# Side-chain replacements in a minibinder for the SlyX homolog

The target was the bacterial protein SlyX homolog.

Target sequence: MTSDETRLQNIEQTLAHQDQHIQDLSDMVNQQWQEIDRLKKSLSRTEARLGNLETPEEESGDITHEVPPHY

Starting binder sequence: SPDLDKMTPREITKLVAKMAKASIEEHERLARMAEAGLGSPSTDMRKLKRNMQAIELEIEVLAAEDKDTRAAAKKLMKFLASN

Predicted complex (target, then binder):
């Protein structure tokens, strides 16, 4: 096998490994978006429960740095 | 770094709820960067796996009954202190 053939074979193998990593990452990201939505709902329910236990002070949202209205 | 033994379960839960909100926002940022192809796939996968694990531990604290909250929070803090 020539030196150029060896270099080409190594490049092709590296590209195949990188393609697999990209696919694995894409699959994981897709699964995690659905899990994140579920966890955000769980967190929101917990924060509502904490408010029902009489939080001494709600965060105000009154930020002197900002002039635009805040909710 | 907070002293969990000096906090009530309610105080721990409030702290961890704020942590979970920040962790979820960071995870969304990491996921969007990974989708945009701005880093190496193996590094992005490692960051995403670690941050999701942190979020799951944070939610575990929030779901714990008062008697279990401190122990769950200590498990979370040990994880965050690890590499």
């Amino acid at each position: 096998m020539t030196s150029d053939e060896t270099r080409l074979q190594n490049i092709e193998q590296t590209l195949a490994h990188q393609d697999q990593h990209i696919q694995d990452l894409s699959d994981m990201v897709n699964q995690q978006w659905q899990e994140i939505d579920r966890l955000k709902k769980s967190l929101s329910r917990t924060e509502a429960r904490l408010g029902n236990l009489e939080t001494p002070e709600e965060e105000s949202g009154d930020i002197t740095h900002e002039v635009p209205p805040h909710y | 770094s907070p002293d969990l033994d000096k906090m009530t379960p309610r105080e721990i839960t409030k702290l961890v709820a704020k942590m979970a909100k920040a962790s979820i926002e960071e995870h969304e940022r990491l996921a969007r960067m990974a989708e945009a192809g701005l880093g190496s796939p193996s590094t992005d996968m490692r960051k995403l796996k670690r941050n999701m694990q942190a979020i799951e531990l944070e939610i575990e604290v929030l779901a714990a009954e008062d008697k279990d909250t401190r122990a769950a929070a200590k498990k979370l803090m040990k994880f965050l202190a690890s590499n």

All structures and outcomes described here were computed from models of the interface, and none was measured.

## Trial 1: M52Q

M52Q came out behind the starting design, the first reference, in the prediction. On the binder's second helix, M52 had rested against target Q32, E35 and I36. The variant could not be placed reliably, but polar glutamine probably suited the surface around I36 less well than methionine.

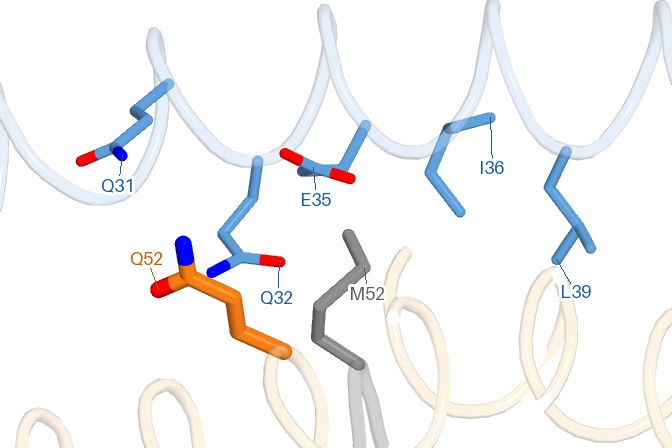
M52Q near target Q32, E35 and I36, with the old side chain in gray, the new one in orange and target residues in blue. In every panel, a dashed line is a polar contact in that particular model; the text counts only contacts that most of the models share.

## Trial 2: P41L

With P41L, predicted affinity fell sharply. Binder P41 had met target H21 from the beginning of the second helix, where proline's rigid ring is often well accommodated. The leucine variant gave no dependable binding geometry, leaving its contacts unknown.

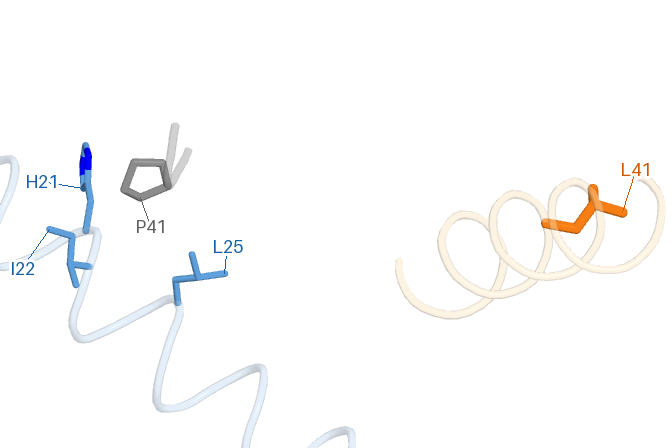
P41L overlaid on the reference pose, beside target H21, I22 and L25.

## Trial 3: P41V

P41V also came out far behind in the prediction. No trustworthy model showed whether valine preserved the contact with target H21. Since valine is close to proline in size, the loss of the ring seemed a likelier cause than added bulk.

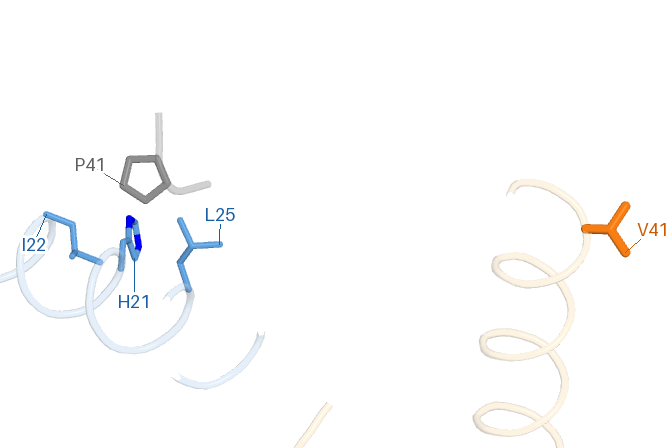
P41V superimposed on the reference pose, with target H21, I22 and L25.

## Trial 4: P41M+K49F

Predicted affinity dropped steeply with P41M+K49F. The pair removed both the proline beside target H21 and a second-helix lysine that had lain against target M28, and the resulting pose was uncertain. The result fitted a preference for proline at binder position 41, although K49F may have contributed.

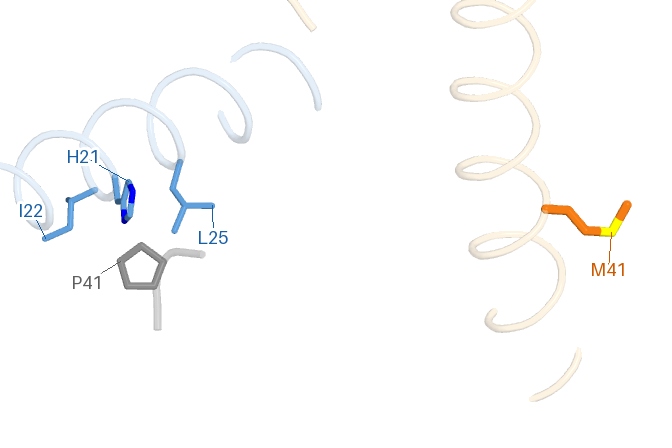
P41M laid onto the reference pose, near target H21, I22 and L25.

## Trial 5: K21N+M45I

K21N+M45I trailed the reference in the prediction. On the binder's first helix, K21 had touched target L43 and formed a salt bridge with E47, while second-helix M45 had reached target D24, L25 and M28. No reliable pose emerged. Asparagine lacks lysine's charge and isoleucine lacks methionine's reach, so either replacement could have been costly.

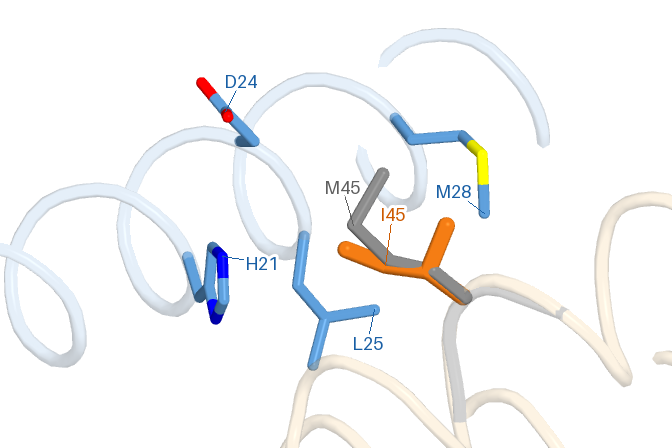
M45I overlaid on the reference pose, among target D24, L25 and M28.

## Trial 6: K21F+L62K

K21F+L62K brought a large fall in predicted affinity. Binder L62, late in the second helix, had contacted target L43 and T46, with a backbone hydrogen bond to R49. The variant's placement was unresolved. Plausible costs were a new charge beside target L43 and the loss of binder K21's salt bridge to target E47.

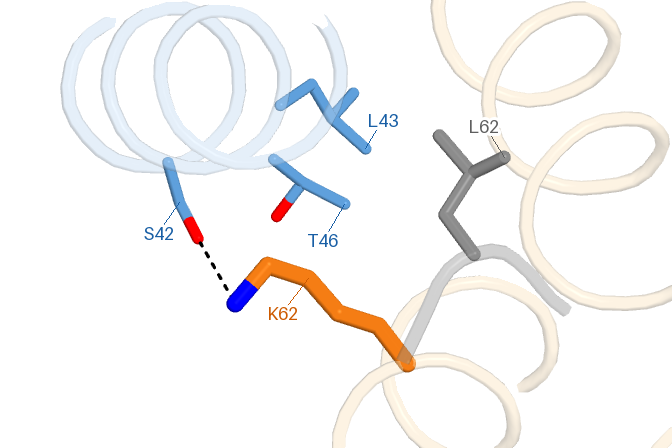
L62K beside target S42, L43 and T46.

## Trial 7: I24V+E28D

The prediction put I24V+E28D behind the reference. In the binder's first helix, I24 had leaned on target L39 and K40, and E28 on target W33. Each replacement kept the residue's chemical character but removed a carbon. Reach may therefore have mattered, though the model was too uncertain to show it.

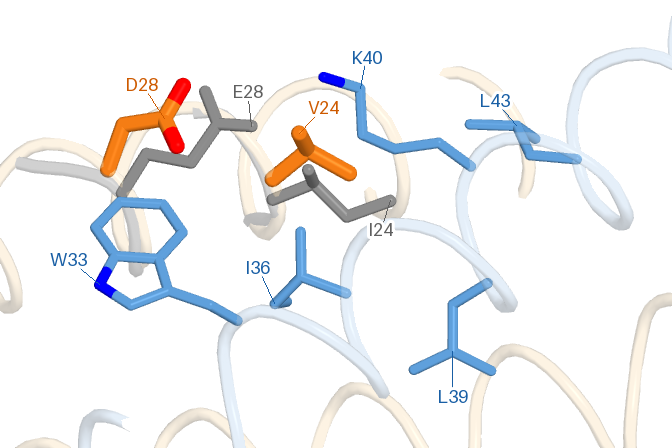
I24V+E28D laid onto the reference pose, with target W33, L39 and K40.

## Trial 8: T13F+A31S

Predicted affinity fell with T13F+A31S, so the starting design remained the reference. On the binder's first helix, T13 had only grazed target T46 and L50, whereas A31 had sat against target W33. Without a dependable pose, crowding by phenylalanine and a polar serine beside the tryptophan were both possible explanations.

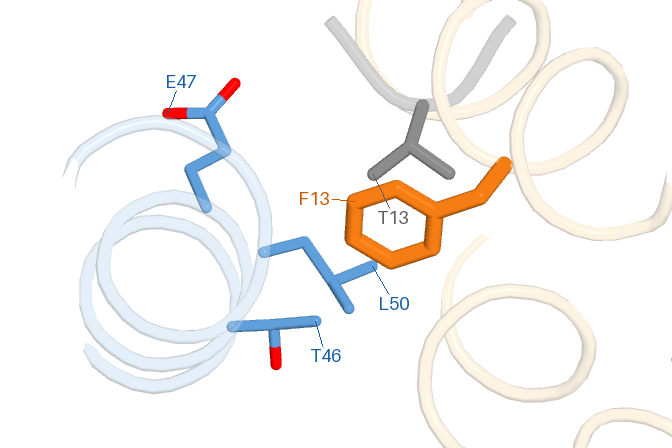
T13F near target T46, E47 and L50.

## Trial 9: L62F

L62F came out ahead in the prediction and became the reference. Phenylalanine kept leucine's contacts with target L43 and T46 and the backbone hydrogen bond to R49, and it also reached L39 and S42. The broad ring apparently covered more of this partly hydrophobic stretch of the target helix.

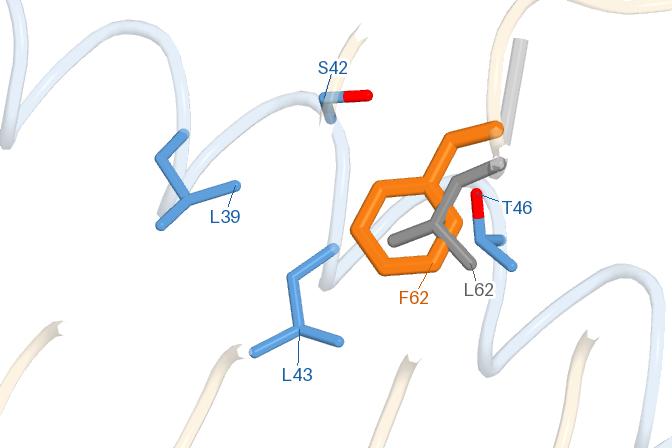
L62F with target L39, S42, L43 and T46, the old binder laid onto the new pose.

## Trial 10: K14R+S42L

Predicted affinity rose with K14R+S42L, and both replacements were carried forward. On the binder's first helix, arginine retained lysine's salt bridge to target E54, though in this model it lacked the contact with L50. On the second helix, L42 met target H21, where serine had had no consistent partner.

Elsewhere, binder E35, L48 and I55 gained contacts with target W33, V29 and I36, respectively. Binder A20 lost touch with target L39 and L43, and binder H27 lost its hydrogen bond to target Q32. Added nonpolar contact may have outweighed these losses, but neither replacement was tested alone.

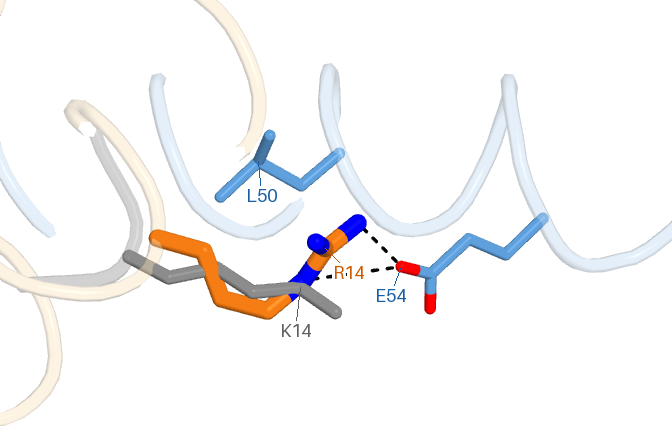
K14R beside target L50 and E54.

## Trial 11: A17I+D44L

A17I+D44L moved ahead in the prediction and became the next reference. On the binder's first helix, A17 had scarcely reached target L43, whereas isoleucine lay against L43, T46 and E47. On the second helix, position 44 still touched target L25, now with a hydrocarbon in place of a charged side chain.

Fuller packing and a better chemical match could each have helped. Surrounding contacts also shifted: binder A20 regained target L39 and binder H27 met target Q32 and W33, while the losses included a salt bridge from binder E28 to target K40.

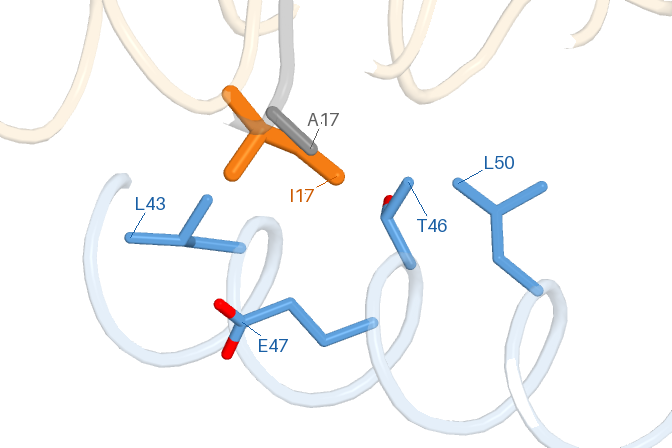
A17I among target L43, T46, E47 and L50.

## Trial 12: F62R

F62R lowered predicted affinity greatly. Arginine formed hydrogen bonds with target S42 and T46 and still lay against T46, but it gave up the ring's contacts with L39 and L43. The new polar bonds apparently could not repay the lost cover over those leucines, a reading consistent with L62F and with the pair containing L62K.

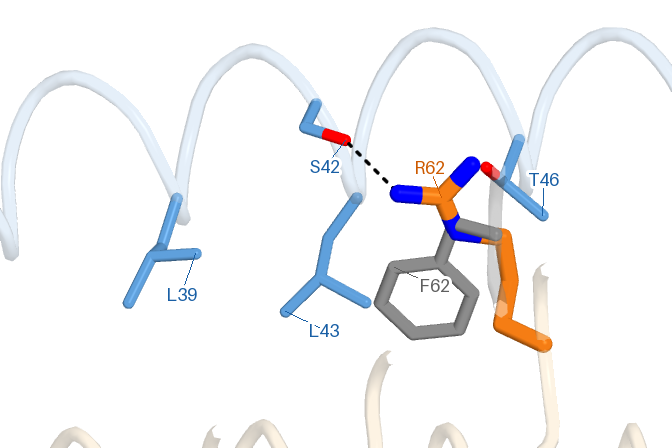
F62R with target L39, S42, L43 and T46.

## Trial 13: A34V+D66T

A34V+D66T finished behind the reference in the prediction. On the binder's first helix, valine extended alanine's contact with target L25 to S26 and V29. Position 66, on the third helix, had no lasting target contact before or after. Meanwhile, binder P41 lost target I22 and L25, and binder M45 lost target D24. Valine may have pushed its neighbours away, although an indirect effect of D66T could not be excluded.

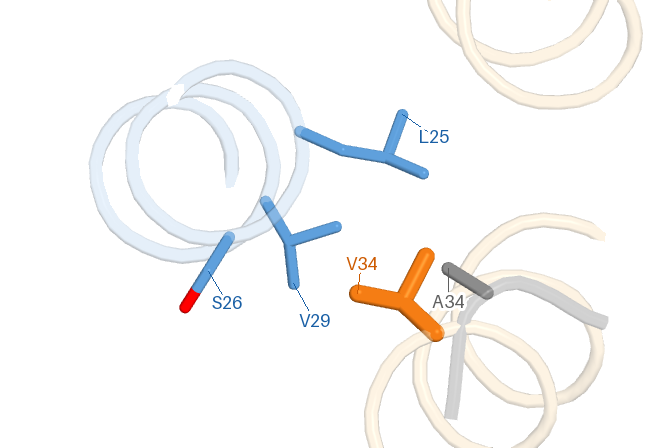
A34V near target L25, S26 and V29.

## Trial 14: R10I

R10I left predicted affinity about level and was not kept. Early in the binder's first helix, R10 had touched target L50 and E54, while isoleucine touched only L50. Arginine's contact with E54 therefore seemed to add little.

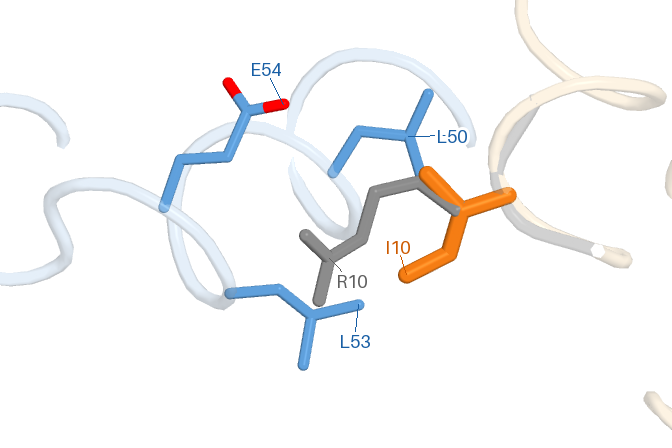
R10I beside target L50, L53 and E54.

## Trial 15: L48W

With L48W, the design came out far behind in the prediction. The binder's second-helix leucine had fitted against target M28 and V29. Tryptophan met L25, V29 and Q32 instead, while binder A34 and P41 both lost target L25, and P41 also lost target I22. The bulky ring probably wedged this end of the interface apart.

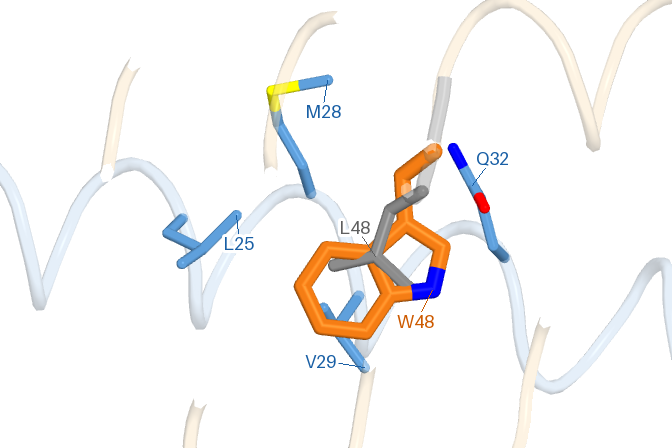
L48W among target L25, M28, V29 and Q32.

## Trial 16: R10E

R10E roughly tied with the reference in the prediction and was set aside. Like isoleucine, glutamate kept the contact with target L50 and lost E54; binder L48 also slipped from target V29. That even a charge reversal mattered so little suggested a tolerant position at the interface's edge.

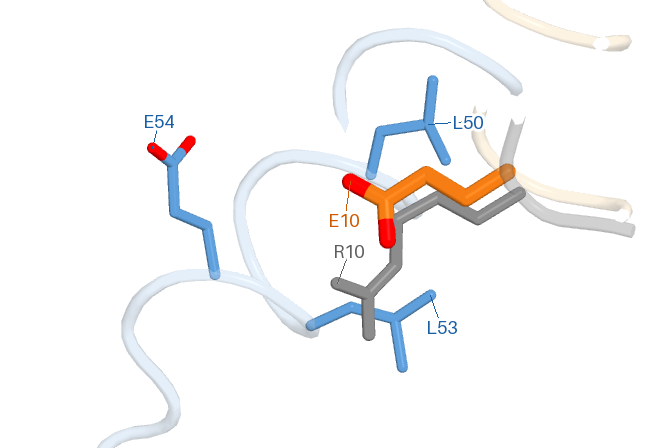
R10E near target L50, L53 and E54.

## Trial 17: E28L+E56R

Predicted affinity declined with E28L+E56R. Leucine at binder position 28 preserved the contact with target W33. On the binder's second helix, E56 had sat near the like charge of target E35 while pairing with R38, and arginine paired with E35 instead, exchanging one salt bridge for another. Binder H27 lost target W33, binder L48 lost target V29, and binder M52 gained target I36. These mixed changes did not clearly explain the decline.

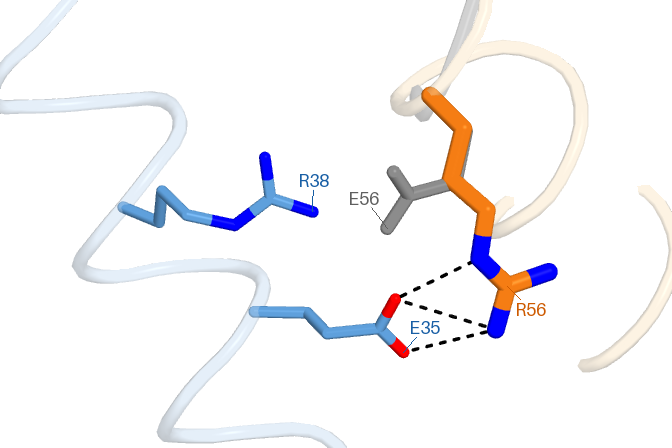
E56R with target E35 and R38.

## Trial 18: A20Y

A20Y landed far behind the reference in the prediction. On the binder's first helix, alanine had tucked against target L39, whereas tyrosine met L43. Binder I17, K21 and I24 lost their respective contacts with target T46, L43 and L39. Although binder I24 and M52 gained target I36, the large ring probably disrupted a close fit between the helices.

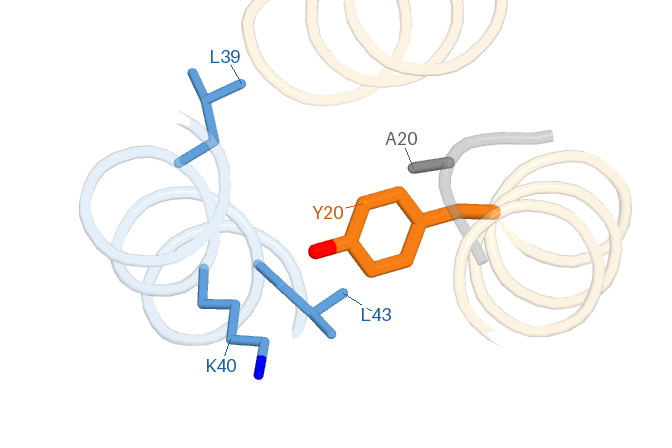
A20Y beside target L39, K40 and L43.

## The final design: K14R+A17I+S42L+D44L+L62F

The best design was the reference established in trial 11, which came out far ahead of the starting design in the prediction.

Final binder sequence: SPDLDKMTPREITRLVIKMAKASIEEHERLARMAEAGLGSPLTLMRKLKRNMQAIELEIEVFAAEDKDTRAAAKKLMKFLASN

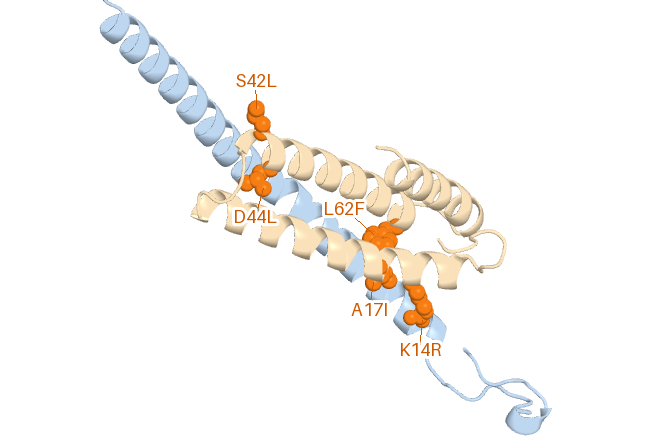
The final complex, with the target in pale blue, the binder in pale orange and the side chains of K14R+A17I+S42L+D44L+L62F as orange spheres.

## What the predictions favored

The predictions favored a long, mostly hydrophobic face formed by the binder's first two helices. Around target L39, L43 and T46, this meant an aromatic ring at binder position 62, the only gain traced to a single replacement, alongside aliphatic I17, I24, I55 and I59. Toward target H21, L25 and M28, the favored binder had proline at 41 and nonpolar L42, L44, M45 and L48. Between these patches, binder H27, E28, A31 and M52 covered the target from Q32 to I36.

Charged binder residues flanked this face, with R14, K21 and E56 pairing with target E54, E47 and R38, respectively, although their separate contributions were not isolated. Binder position 10 accepted positive, negative and nonpolar side chains about equally.

The predictions disfavored replacing binder P41, putting a positive charge at 62 or glutamine at 52, and placing large rings at 20 or 48, where alanine and leucine fared much better. Added bulk appeared useful where it reached uncovered target surface, and costly where the helices already fitted closely.